# Fitting a minibinder to a helical surface of phytoene synthase

How does a binder grip a helix that offers so few side chains to hold? At this site on phytoene synthase, a stretch rich in alanine and glycine runs toward a tryptophan, with leucines alongside and charged residues around the edge. A partner has to cover the nonpolar surface while accommodating its polar border. All structures and binding effects described here were computed, and none was tested experimentally.

Target sequence: MSVAADTSFTHFTRTAERAANQVISAYSTSFGLACRLLGSRHRQHVRNIYALVRVADELVDGVTAEAGLSYQEQCDALTHFIAETHRAVKLGYSSDLIIHAFAQTARTAGIDDSLIDPFFDSMRMDLGERSEAPAAPLRFDSDAHDGYVHGSAEVVGLMCLRVFMRDENIDDGDAAALEYGASRLGAAFQNINFLRDLADDTTRLGRSYLGTSDHLEDRDRMEWVSTIRAQLADANAVIPMLPRDARAAVRSALALFQALTDRIEQTTVDELYRHRVRVPDAVKAGLAARAVASTWMELHR

Starting minibinder, 73 residues: GFYHLLFLFQLAPIIRLLERRGGRRARRILRKARRAYRRIRRQYESGDDDEEETARLWFEAIDVFAEFEDLEQ

The starting binder used its first and third helices. From helix 1, Tyr3, Leu6, Phe7, Gln10 and Ile14 followed the target helix from Ala285 to Trp296. From helix 3, Trp58, Phe59, Ile62 and Phe65 covered nonpolar surface, while Asp63, Glu69 and Asp70 paired with target Arg36, Arg244 and Arg43, respectively.

## Helix 1 along the alanine-rich surface

Candidate 1, Phe2Tyr + Gln10Leu, increased predicted affinity. Binder Gln10 had made a hydrogen bond to the backbone of target Ala289. Leucine gave that up and lay against Ala289, Ala293 and Trp296, a nonpolar patch that plausibly suited it better than an amide. Binder Tyr2 rested on target Arg290, which phenylalanine had only grazed, while binder Asp70 lost some contact with target Ser40. Either edit could have supplied the gain, and both were carried forward.

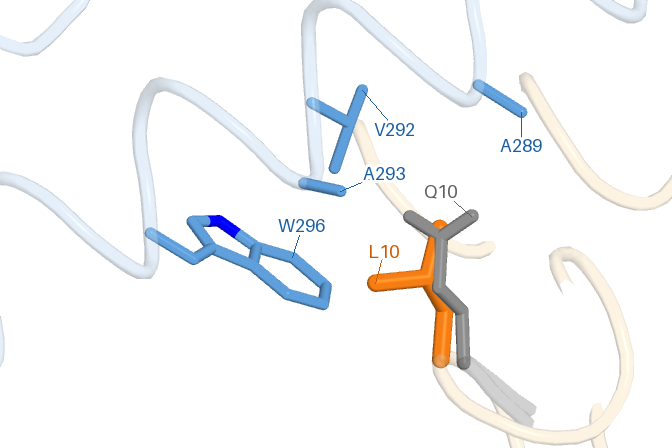
Gln10Leu is shown with the old side chain in gray, the new one in orange, and target Ala289, Val292, Ala293 and Trp296 in blue. Here and below, any dashes link polar atoms that lie close in one sampled model; some don't hold up in repeat predictions, and the text doesn't count them.

Candidate 2, Leu6Gly + Glu51His, was expected to hurt binding severely and was discarded. Binder Leu6 had covered target Ala289 and Arg290, and Glu51, on helix 3, had hydrogen-bonded to the backbone of target Ala282. No reliable bound arrangement emerged, so the new contacts were unknown. Glycine removes a side chain and tends to loosen a helix, which offered one possible explanation.

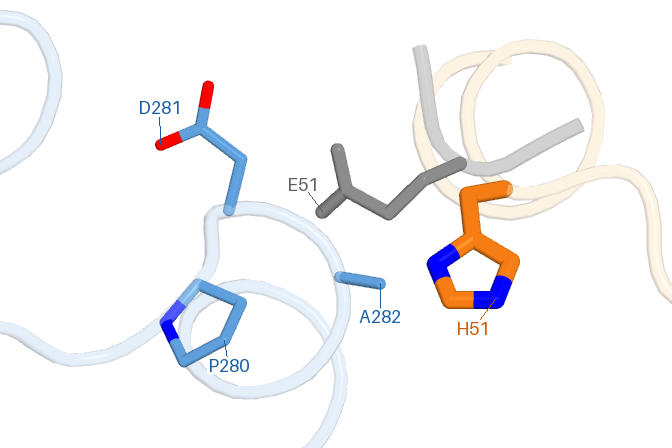
Glu51His appears beside target Pro280, Asp281 and Ala282.

## Nonpolar contacts and the acidic residues of helix 3

With Ile14Ala + Asp63His, candidate 3, predicted affinity fell far below that of the best design so far. Binder Ile14 had touched target Trp296, and Asp63 had formed a salt bridge with target Arg36. The candidate could not be placed with confidence, but alanine's shorter reach and the loss of a negative charge could each have contributed. Neither edit was kept.

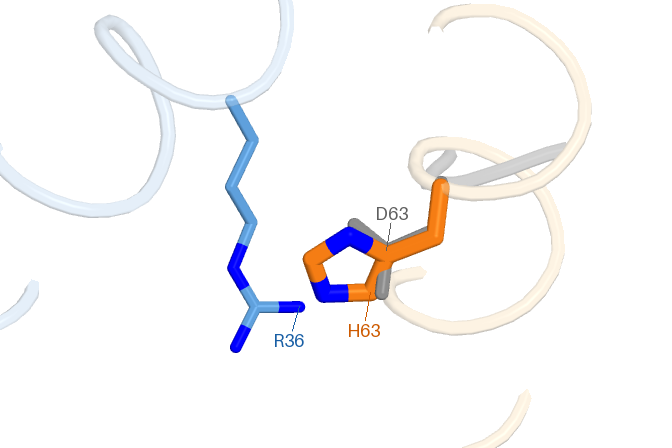
Asp63His is overlaid on the earlier design's pose near target Arg36.

Candidate 4 combined Glu51Ile + Phe65Met and was dropped after a large decrease in predicted affinity. Its binding geometry was uncertain. An isoleucine side chain cannot reproduce the hydrogen bond from binder Glu51 to target Ala282, and flexible methionine may have covered target Val292 less well than the Phe65 ring had.

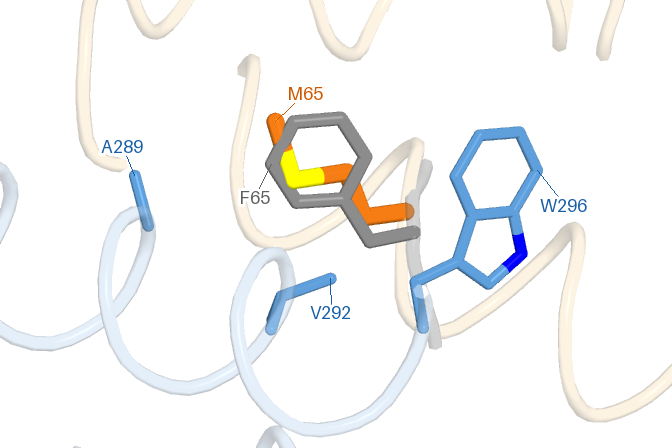
Phe65Met is shown with target Ala289, Val292 and Trp296.

Leu6Ile + Glu51Tyr, candidate 5, also lowered predicted affinity sharply and was set aside without a dependable model of the complex. Isoleucine matches leucine in size but branches closer to the backbone, which might have spoiled the fit against target Ala289 and Arg290. Every replacement of binder Glu51 had now accompanied a large loss. That suggested its hydrogen bond mattered, although it was never edited alone.

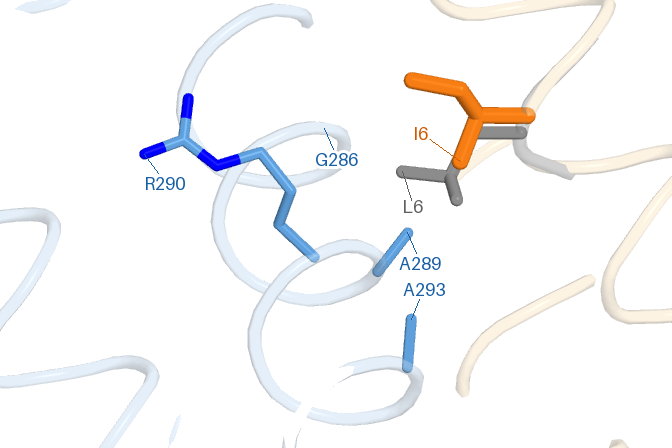
Leu6Ile is laid onto the earlier design's pose beside target Gly286, Ala289, Arg290 and Ala293.

## The middle of helix 3

Candidate 6, Trp58Met + Phe65Tyr, was predicted to bind much more weakly and went no further. Binder Trp58 had spread across target Ala282 and Ala285, whose small side chains leave room for a broad ring. Methionine may have underfilled that space, or tyrosine may have brought an unsatisfied hydroxyl toward target Val292. The modeled complex was too uncertain to tell.

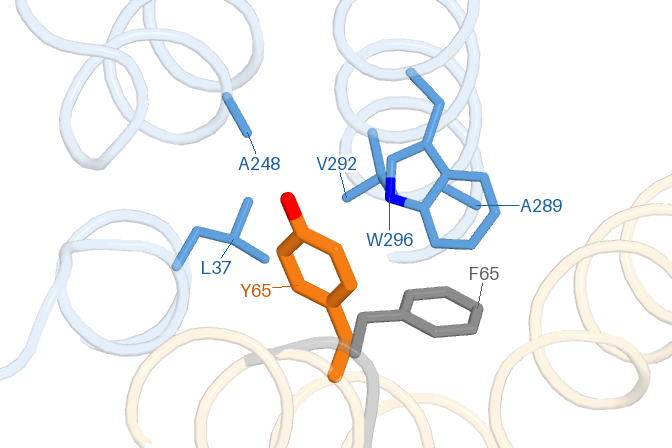
Phe65Tyr is drawn among target Leu37, Ala248, Ala289, Val292 and Trp296.

For candidate 7, Phe59Tyr + Ile62Tyr, predicted affinity decreased steeply, and the edits were rejected. Binder Phe59 had contacted target Leu33, Asp281 and Ala285. Ile62 had bridged two target helices, meeting Leu33 and Leu37 on one and Ala288 and Ala289 on the other. A tyrosine could have crowded that nonpolar junction, though no trustworthy structure confirmed it.

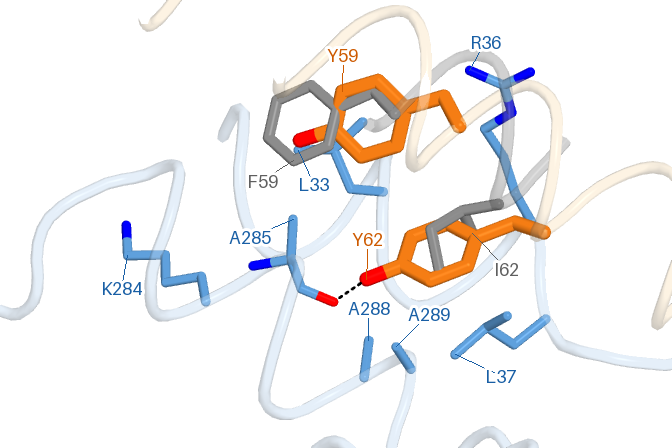
Phe59Tyr + Ile62Tyr is shown with target residues including Leu33, Arg36, Leu37, Ala285 and Ala288.

Candidate 8 introduced Tyr2Phe + Phe59Pro, a pair expected to hurt greatly and not retained. It yielded no credible placement on the target. Binder position 2, beside target Arg290, merely returned to its starting residue, so proline was the likelier cause. Besides removing the ring next to target Leu33, it lacks the backbone hydrogen that helps hold a helix together.

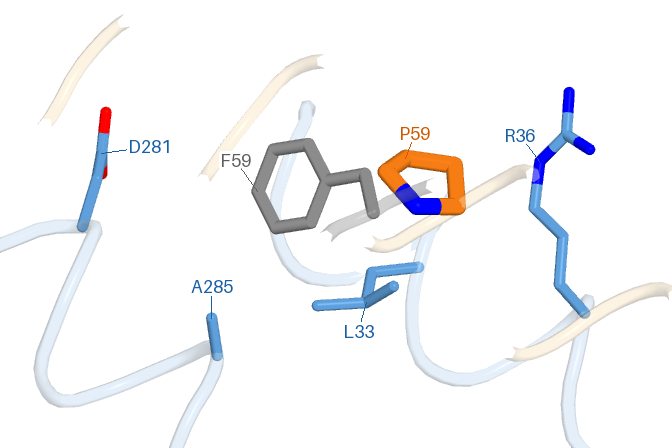
Phe59Pro appears with target Leu33, Arg36, Asp281 and Ala285.

## The binder's C-terminus

Asp70Glu + Gln73Arg, candidate 9, left predicted affinity essentially unchanged and was not adopted. Binder Glu70 kept the hydrogen bond to the backbone of target Ser40 and added another to that serine, but lost the salt bridge to Arg43. In the binder's terminal loop, Arg73 paired with target Asp245, which glutamine had only brushed, yet also approached the positive charge of Arg244. The gains and costs may have canceled.

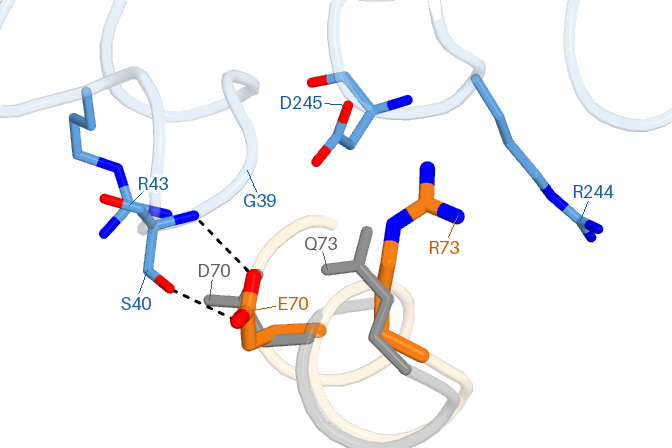
Asp70Glu + Gln73Arg is shown near target Gly39, Ser40, Arg43, Arg244 and Asp245.

## Around target Gly286 and Arg36

Candidate 10, Tyr3Asn + Ile62Trp, brought a large drop in predicted affinity and was discarded. Binder Tyr3 had lain over target Gly286 and Arg290, a surface that small, polar asparagine would probably cover poorly. At binder position 62, tryptophan, like tyrosine before it, may have been too bulky for the space beside target Leu37 and Ala288. Both ideas remained inferences because the binding mode was unresolved.

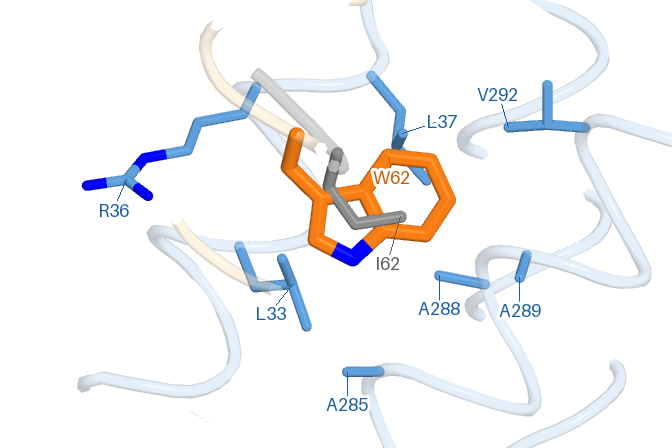
Ile62Trp is drawn with target residues including Leu33, Leu37, Ala288 and Ala289.

In candidate 11, Phe59Leu + Asp63Glu, predicted affinity again decreased greatly, so the best design so far stood. Each edit preserved its chemical class, but glutamate's extra carbon might have misaligned the salt bridge to target Arg36, and leucine would present a different shape to Leu33 and Ala285. Without a reliable complex, the size of the loss went unexplained.

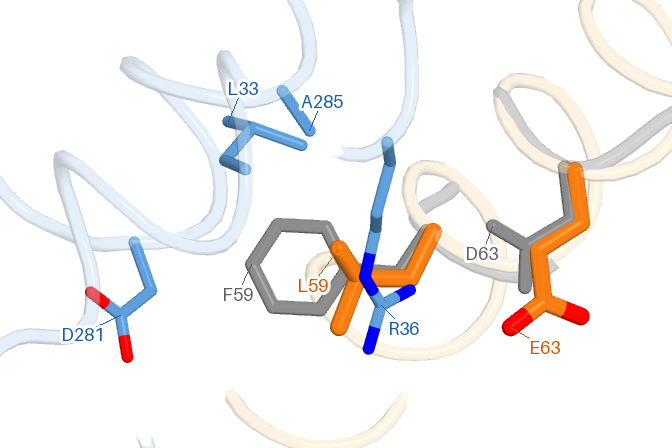
Phe59Leu + Asp63Glu is superimposed on the earlier design's pose with target Leu33, Arg36, Asp281 and Ala285.

Candidate 12, Tyr3Phe + Pro13His, was expected to help and became the best design so far. Without its hydroxyl, the ring at binder position 3 stayed over target Gly286 and traded contact with Arg290 for nonpolar Val283. Binder Pro13 had made no lasting target contact, whereas His13 leaned against Trp296, as binder Glu69 now did too. Removing proline may also have steadied helix 1, but the two edits' contributions could not be separated.

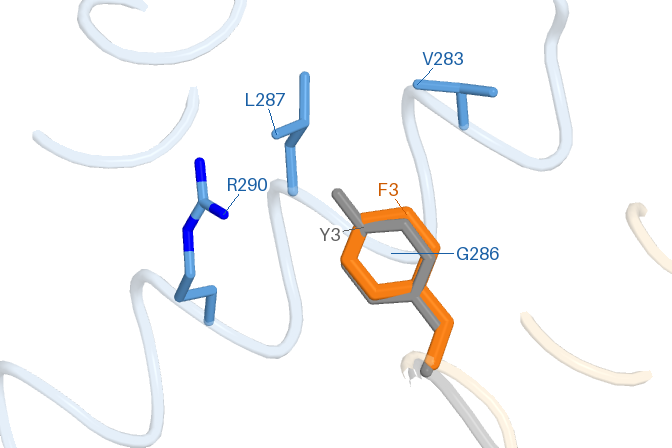
Tyr3Phe is shown beside target Val283, Gly286, Leu287 and Arg290.

Phe3Tyr + Asp70Glu, candidate 13, made little difference to predicted affinity and was not carried forward. Binder Tyr3 retained target Gly286 but lost Val283. Binder Glu70 again exchanged its salt bridge to target Arg43 for closer engagement of Ser40, and binder Phe59 lost contact with target Arg36. The result hinted that His13 had mattered more than Phe3 in the preceding gain, unless Glu70 was masking a cost.

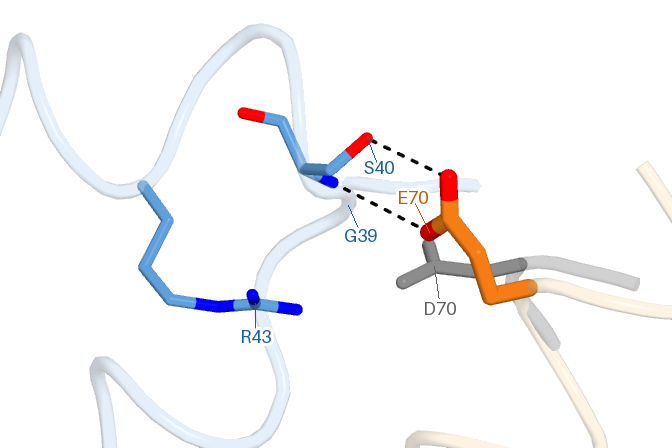
Asp70Glu appears next to target Gly39, Ser40 and Arg43.

## Target Trp296 and the surface around Leu37

Candidate 14, Leu6His + His13Leu, reduced predicted affinity drastically and was rejected. Its position on the target could not be established. Histidine put a polar ring where binder Leu6 had met target Ala289 and Arg290, while leucine replaced the ring touching Trp296. Glycine, isoleucine and histidine at binder position 6 had all accompanied large losses, suggesting a preference for leucine, though each came with another edit.

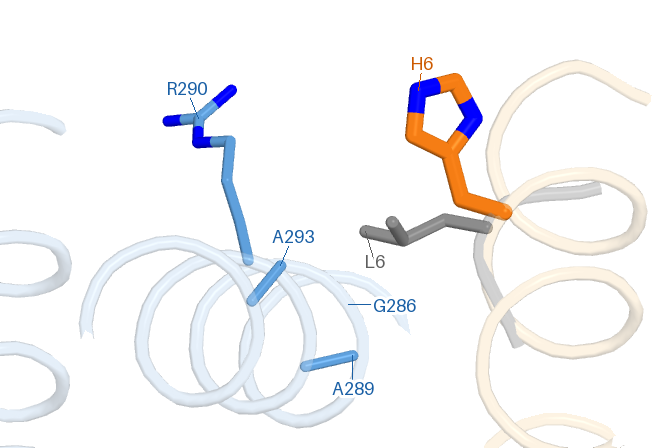
Leu6His is placed on the earlier design's pose near target Gly286, Ala289, Arg290 and Ala293.

With candidate 15, Glu19Arg + Ala66Pro, predicted affinity held about level, and neither edit was kept. Binder position 19 had no persistent target contact before or after. Ala66 had skimmed target Arg36 and Arg43, whereas Pro66 settled against Leu37. That gain may have been offset elsewhere, since binder Phe7 lost target Gly286 and Asp70 lost its hydrogen bond to the Ser40 backbone.

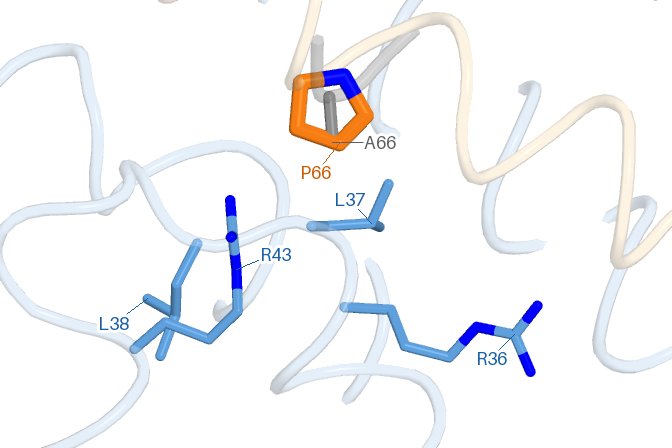
Ala66Pro is shown with target Arg36, Leu37, Leu38 and Arg43.

Candidate 16, Phe59Ser + Glu69Asn, raised predicted affinity, and both edits were kept. Binder Phe59 had contacted target Thr29, Leu33, Arg36, Asp281 and Ala285. Serine surrendered that coverage but hydrogen-bonded to Arg36 through both backbone and side chain. Binder Asn69 preserved glutamate's hydrogen bond to target Trp296, with less surface contact and no charge. A small polar partner may have suited Arg36, although the gain could also have come from position 69.

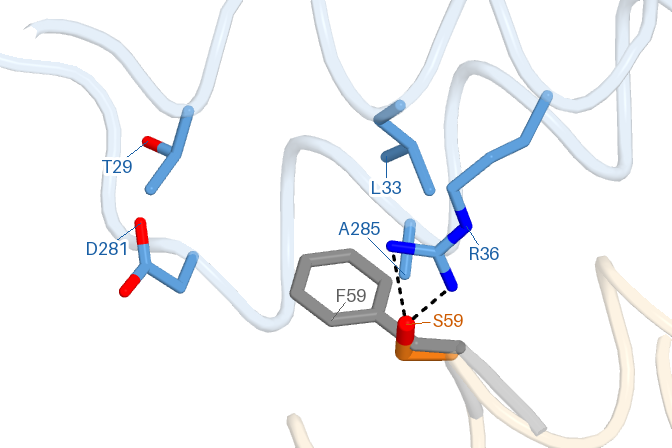
Phe59Ser is drawn with target Thr29, Leu33, Arg36, Asp281 and Ala285.

## The whole interface

Candidate 16 was the best design overall, carrying Phe2Tyr + Tyr3Phe + Gln10Leu + Pro13His + Phe59Ser + Glu69Asn. Its predicted affinity was far higher than that of the starting binder, and its interface was modeled with confidence.

Final sequence: GYFHLLFLFLLAHIIRLLERRGGRRARRILRKARRAYRRIRRQYESGDDDEEETARLWSEAIDVFAEFNDLEQ

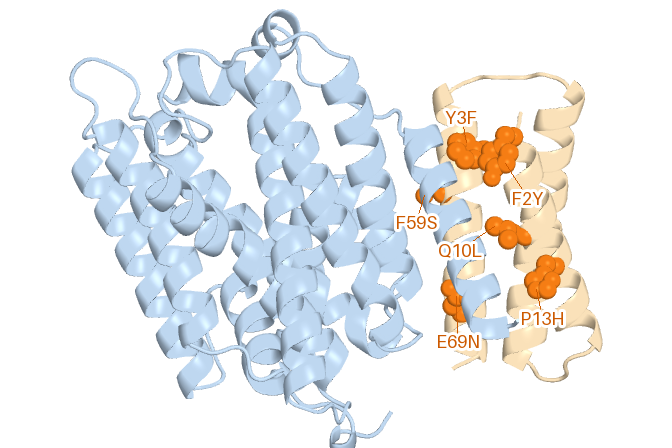
The final complex is shown with the target in pale blue, the binder in pale orange, and side chains that differ from the start as orange spheres.

The predictions favored a binder that covered the target's alanine-rich helix with well-fitted nonpolar side chains. On binder helix 1, that meant aromatic rings at positions 3 and 7, leucines at 6 and 10, and His13 and Ile14 against target Trp296. On helix 3, it meant broad rings at 58 and 65, with compact Ile62 between the target helices.

Around the border, the favored designs supplied polar partners: binder Ser59 and Asp63 for target Arg36, Asn69 for Trp296, and an acidic residue at 70 for Ser40 or Arg43. They also retained Glu51. Position 59 showed that a residue with extensive contacts could still be replaced, although tyrosine, proline and leucine there all appeared in much poorer candidates.

The predictions argued against bulky rings at binder position 62, smaller side chains at 3, 14 or 58, and replacement of Leu6, Glu51, Asp63 or Phe65, even by a close chemical relative where one was tried. Because every edit came in a pair, these preferences were inferred from combinations, and each would need checking on its own.